# Side-chain replacements in a minibinder against GrpE

## The starting design

The starting design was a 63-residue minibinder, built from two helices and a connecting loop, that lay against a largely helical surface of the bacterial protein GrpE. All the structures and binding outcomes described here came from computation, not from measurement.

Target sequence: METLNNSNGVFTEDVQRQNERSAEPVEPEAAVRPEITSVPEPPGELERLAKEKAELQDLLQRRQAEFDNYRRRVERERSDLFEYAAMDSVKALLAVLDDFQRALKVETADKEYARGVEMIYQRFYEALKKLGLEPVSTENPVFNPHIHNAVDVVDTKDHPDQTILEEYQPGYYFKGRLLRPAMVKVANNQ

Starting binder sequence: MSDERSEDIEEIIEVLEEIAKELEKELSDFRGSHHPGKSPEFSRELIEIASSLSYPLFRLKSL

Residues numbered up to 63 below belong to the binder, and all higher numbers belong to the target. On helix 1, I12, V15, L16 and I19 covered a nonpolar patch formed by the target's L93, I120, F124, A127 and L128. Beside them, E11 formed a salt bridge with K130, and E18 and E22 did so with R123.

Helix 2 ran alongside. F42 and L46 lay against the target's Y113 and V117, I49 against D99 and F100, and L53 against V96, while E45 paired with R102 and R59 with D88. This design was the first lead, and each mutant was made from, and compared with, the current lead.

## The helix faces and the amino terminus

What V15W+I49F produced, where the target was concerned, was much weaker predicted binding. In the current lead, V15 of helix 1 rested on the target's A127, and I49 of helix 2 on D99 and F100. The mutant could not be placed on the target with confidence, so its contacts were unknown. Two aromatic rings in place of compact aliphatic side chains may have crowded the interface, but neither replacement could be blamed individually. The mutant was discarded.

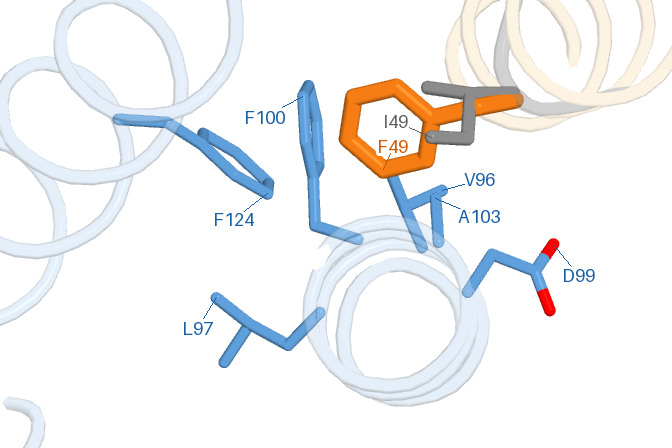
I49F near target residues V96, D99, F100 and A103, with the mutant laid onto the earlier design's pose, the old side chain in gray, the new one in orange and the target's residues in blue. In every panel, a dashed line is a polar contact in that particular model; only those that persist from model to model count as bonds in the text.

The modelled interface after E18R was plausibly far less stable. E18, on helix 1, had lain against the target's R123 and formed a salt bridge with it, whereas the mutant had no reliable bound arrangement. Reversing the charge would bring two positive side chains together, and their repulsion was a likely cause. E18 was retained.

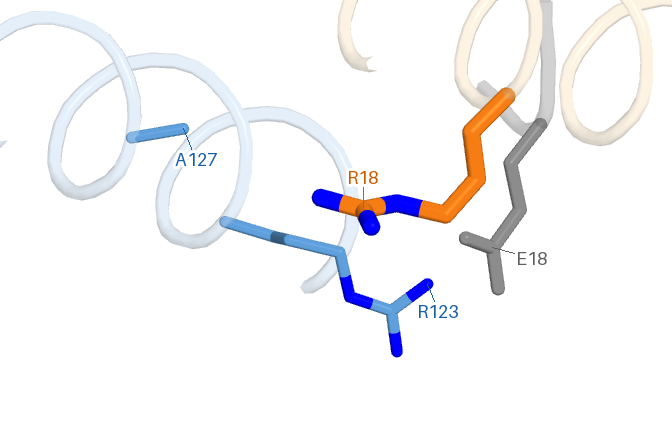
E18R beside target residues R123 and A127.

With S2P, the predicted interaction was essentially undisturbed. S2, in the loop at the binder's amino terminus, had only grazed the target's S79, and the proline made no lasting contact. E18 also stopped packing against R123, without evident cost. Proline restricts the backbone, but a position ahead of the helix and almost clear of the target could presumably accommodate it. The current lead was unchanged.

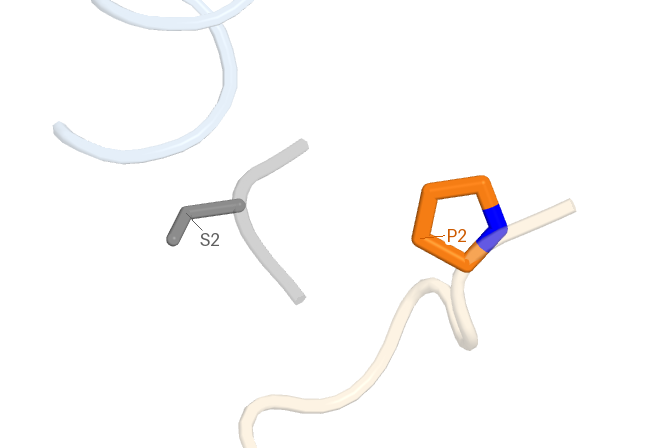
S2P, with the old binder laid onto the new pose and no target residue close enough to be drawn.

Predicted binding under I49H was severely impaired. Isoleucine had provided a branched hydrocarbon surface against the target's D99 and F100, and with histidine no dependable model of the complex emerged. A flat, polar ring probably suited this site poorly, in shape as well as in chemistry. Unlike the earlier double mutant, this one showed that position 49 was sensitive on its own, and the isoleucine stayed.

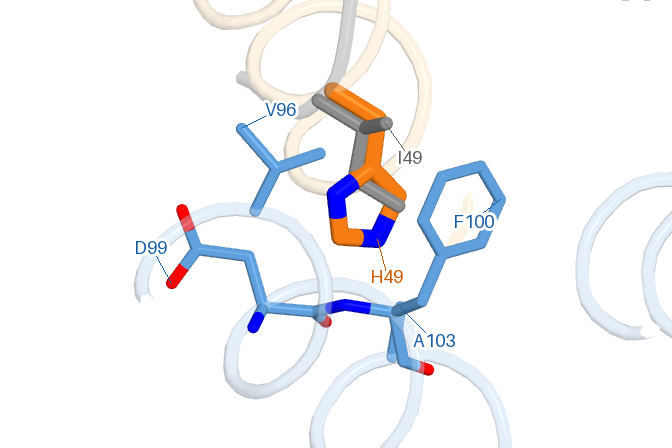
I49H among target residues V96, D99, F100 and A103.

From what the model said, L16F+E26D likely diminished binding greatly. Both positions lay on helix 1, where L16 had nestled against the target's L93 and F124, and E26 had lain against Y113 with a hydrogen bond involving the backbone. The mutant's placement was too uncertain to read. Phenylalanine might have overfilled a nonpolar site, or the shorter aspartate might have lost reach and weakened the helix, which it favors less than glutamate does. The two effects could not be separated, and neither replacement was kept.

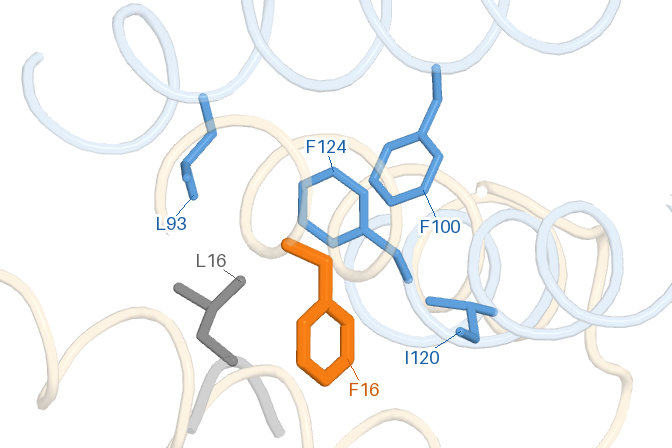
L16F near target residues L93, F100, I120 and F124, with the mutant laid onto the earlier design's pose.

## Along helix 2 and the flank of helix 1

What E45Q produced was practically unaltered predicted binding. E45, on helix 2, had touched the target's R102 and A103 and formed a salt bridge with R102. The neutral glutamine kept only the contact with A103. Elsewhere, the binder's S43 gained a hydrogen bond to Y113 as E26 lost its own. The salt bridge therefore appeared dispensable, as solvent-exposed ion pairs often are, but the mutant offered no advantage and was not adopted.

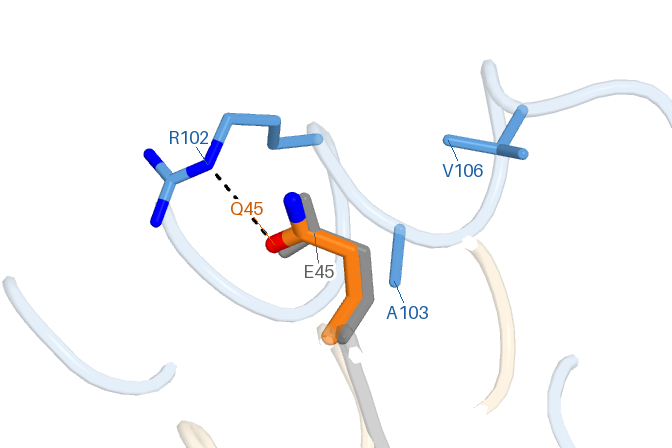
E45Q beside target residues R102, A103 and V106.

The computed interface after L53M was plausibly less stable. L53, on helix 2, had sat against the target's V96, and the methionine mutant found no well-defined position on the target. Both side chains are nonpolar, but methionine is unbranched and more flexible. The result suggested that this site depended on shape as well as hydrophobicity, and leucine was retained.

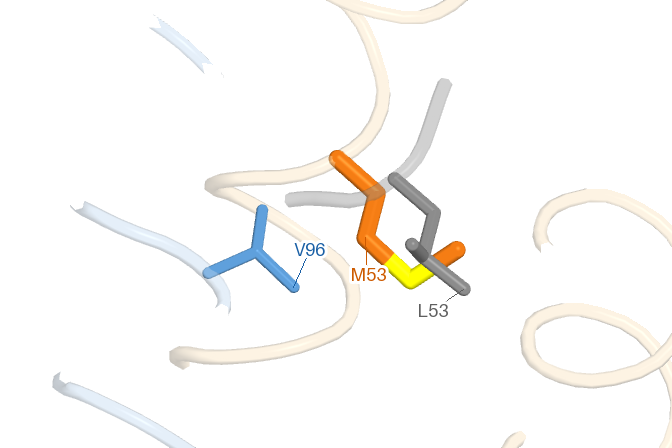
L53M next to target residue V96.

With R59H, the modelled interaction was largely undisturbed. Near the end of helix 2, R59 had formed a salt bridge with the target's D88. The shorter histidine instead lay against S89 and hydrogen-bonded to it, while the binder's S52 gained a hydrogen bond to D99. One set of polar contacts seemed to have substituted for another, and the current lead kept its arginine.

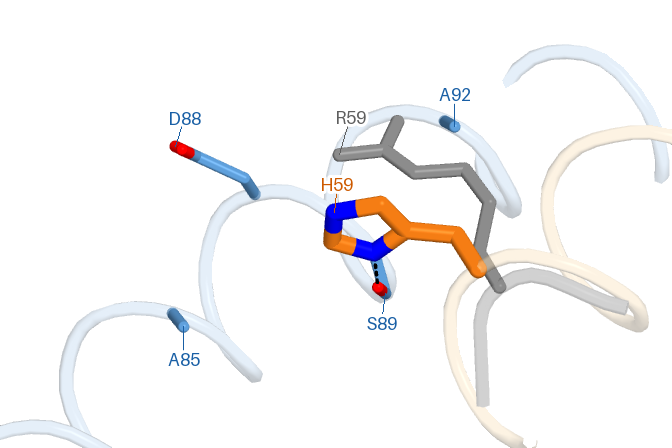
R59H near target residues A85, D88, S89 and A92.

Binding under L27S was predicted to be impaired. L27, late in helix 1, had merely brushed the target's Y113, and the serine mutant gave no trustworthy bound structure. So slight a contact did not explain the loss. Leucine may have supported the binder's own fold, since serine offers less nonpolar surface and favors a helix less. The replacement was dropped.

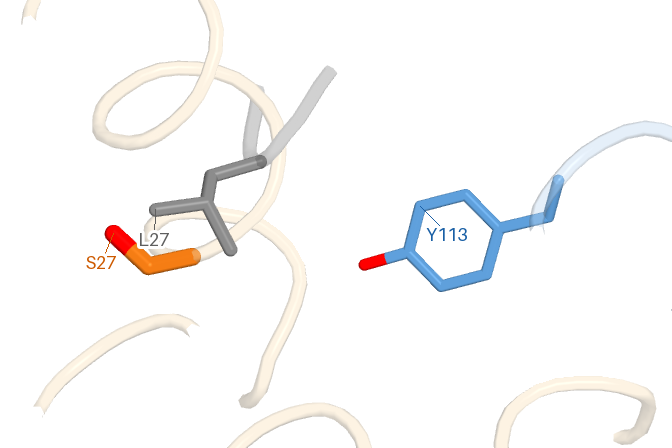
L27S near target residue Y113.

According to the model, E18D likely had little effect on binding. Aspartate kept the negative charge but, being shorter, hardly reached the target's R123, so the packing and salt bridge made by glutamate were lost. This helped to interpret E18R: if the bridge could go at little cost, the arginine had probably done its harm by introducing a positive charge or extra bulk. The current lead remained as it was.

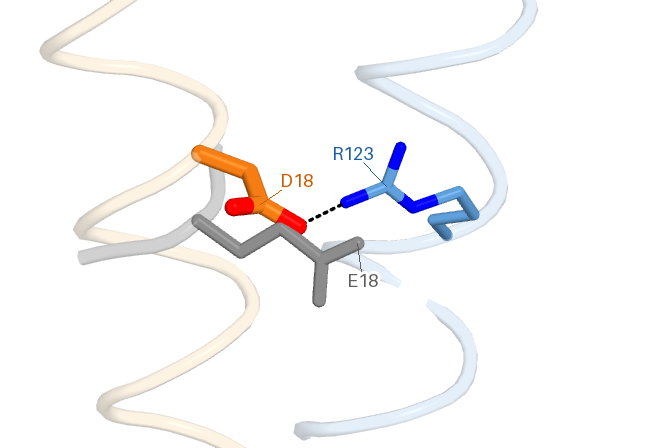
E18D beside target residue R123.

## The connecting loop and the start of helix 2

What F42L produced was tighter predicted binding. At the start of helix 2, leucine touched the same target residues as phenylalanine had: A103, V106, Y113, A114 and V117. The differences lay elsewhere. The binder's L23 now packed against F100 and I120, and S43 hydrogen-bonded to Y113, while E26 lost its contacts with Y113 and E18 its packing against R123. The smaller side chain may have let the two helices settle more comfortably onto the target. This mutant became the current lead.

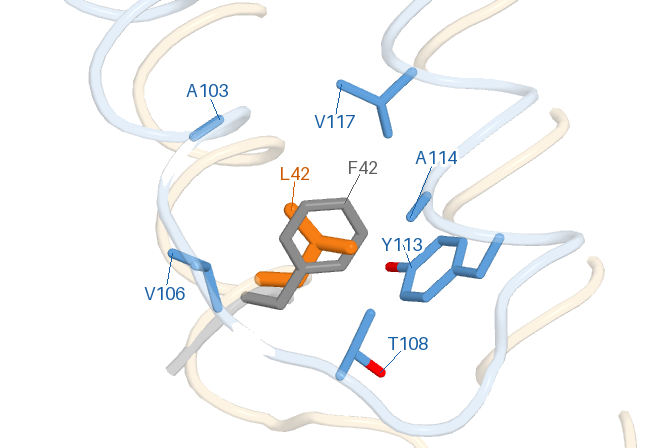
F42L among target residues A103, V106, Y113, A114 and V117.

The predicted interface after K38I was plausibly much less stable. In the current lead, K38 reached from the connecting loop to lie against the target's D110 and Y113, forming a salt bridge with D110. The mutant could not be docked convincingly. Lysine offers a hydrocarbon stem for an aromatic ring and a charged tip for a carboxylate, whereas isoleucine is shorter, uncharged and more restrictive in a loop. Any of these differences could have mattered, and K38 was retained.

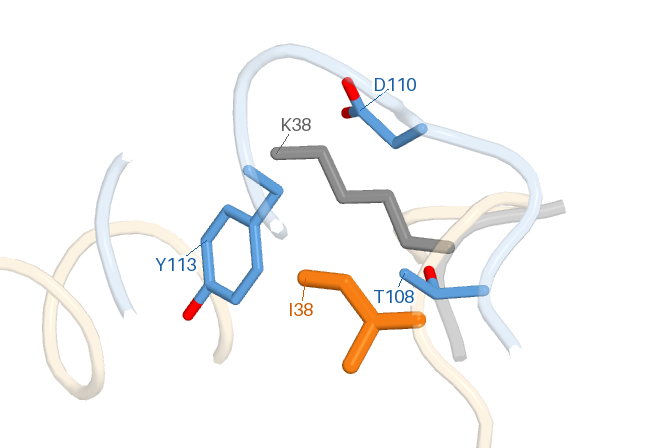
K38I near target residues T108, D110 and Y113.

Due to E45I, the modelled interaction was reinforced. Isoleucine gave up the salt bridge with the target's R102, but still packed against R102 and A103 and also reached D99. The binder's E26 regained contact with Y113, as did E41 with V106, although R5 lost its polar links to S79 and E83, and L23 left F100. Since glutamine had removed the charge without benefit, the gain probably came from nonpolar surface meeting the alanine and the stem of the arginine. The current lead now carried F42L+E45I.

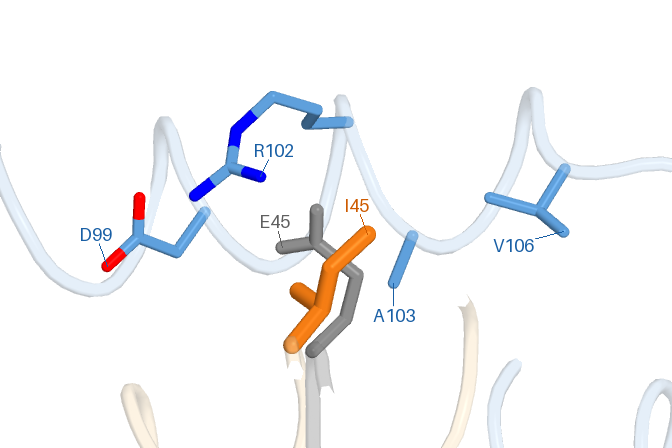
E45I beside target residues D99, R102, A103 and V106.

Computed binding under L46F was sharply impaired. Phenylalanine at this helix 2 position still touched the target's Y113 and V117, as leucine had. However, the binder's L42 lost V117, S43 lost its hydrogen bond to Y113, and E22 lost its salt bridge with R123. New packing along helix 1, of D8 on L131, I12 on F124 and I19 on F100, did not compensate. The larger ring may have wedged its neighbors out of position, and the mutant was set aside.

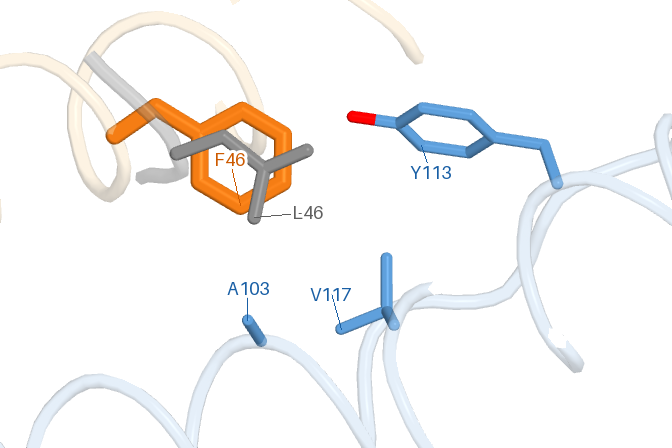
L46F against target residues A103, Y113 and V117.

From what the model said, E41Q likely made little difference to binding. E41, early in helix 2, had rested on the target's V106. Glutamine made only glancing contact there, and I45 no longer touched D99. The glutamate had no salt bridge with the target to lose, which may explain why its charge mattered so little. The replacement was not carried forward.

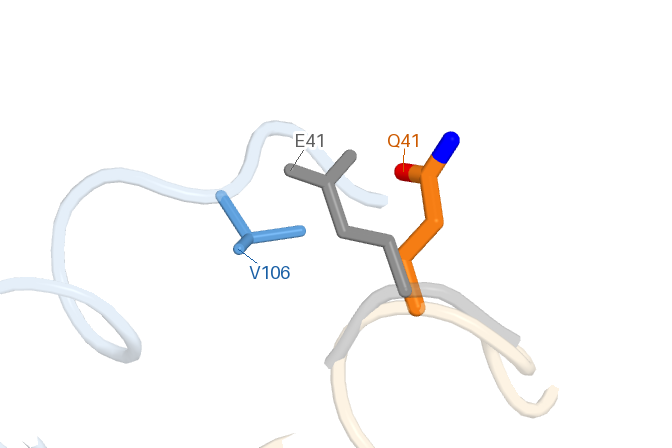
E41Q next to target residue V106.

What F30H+H35S produced at the target was tighter predicted binding. In the current lead, neither F30, at the end of helix 1, nor H35, in the loop, made a consistent contact with the target. The new H30 packed against D110 and Y113 and hydrogen-bonded to D110, while S35 only skimmed D110. The binder's L23 packed against F100 and I120, E26 shifted from Y113 to G116, and I45 lost D99.

Histidine can both lie against a ring and donate a hydrogen bond, which would suit this mixed surface. The replacements were only tested together, however, so the gain belonged to the pair, and both were kept.

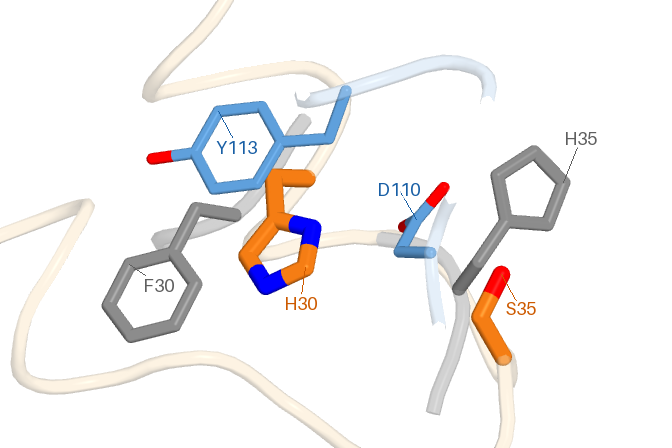
F30H+H35S near target residues D110 and Y113, with the old binder laid onto the new pose.

## The final design

The best design was F30H+H35S+F42L+E45I. It was predicted to bind far better than the starting design, and its interface was modelled with confidence.

Final binder sequence: MSDERSEDIEEIIEVLEEIAKELEKELSDHRGSHSPGKSPELSRILIEIASSLSYPLFRLKSL

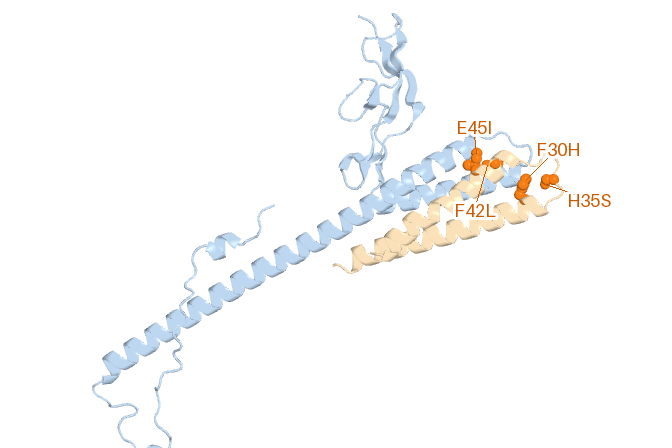
The whole final complex, with the target in pale blue, the binder in pale orange and the side chains that differ from the start as orange spheres.

## What GrpE wants from a binder

The predictions favored medium-sized aliphatic side chains along the center of the interface. On helix 1, I12, V15, L16, I19 and L23 covered the target's L93, F100, I120, F124 and A127. On helix 2, L42, L46, I49 and L53 covered V96, F100, A103, Y113 and V117, with isoleucine preferred to glutamate or glutamine at position 45. Leucine outperformed phenylalanine at both 42 and 46, and histidine at 49 and methionine at 53 were disfavored. Aromatic replacements at 15, 16 and 49 also fared badly, though only in double mutants.

Around the target's D110 and Y113, the predictions favored side chains that combine packing with a polar group: lysine at 38 and, in company with S35, histidine at 30. The binder's S43 supplied a further hydrogen bond to Y113. Leucine was preferred to serine at 27, despite making little direct contact.

At the rim, acidic residues at 11, 18 and 22 faced the target's K130 and R123, and arginine at 18 was strongly disfavored. The individual salt bridges from positions 18, 45 and 59 could be given up, and positions 2 and 41 tolerated the replacements tried. Overall, the predictions favored a closely fitted aliphatic core without added aromatic bulk, polar partners near D110 and Y113, and no positive charge opposite R123.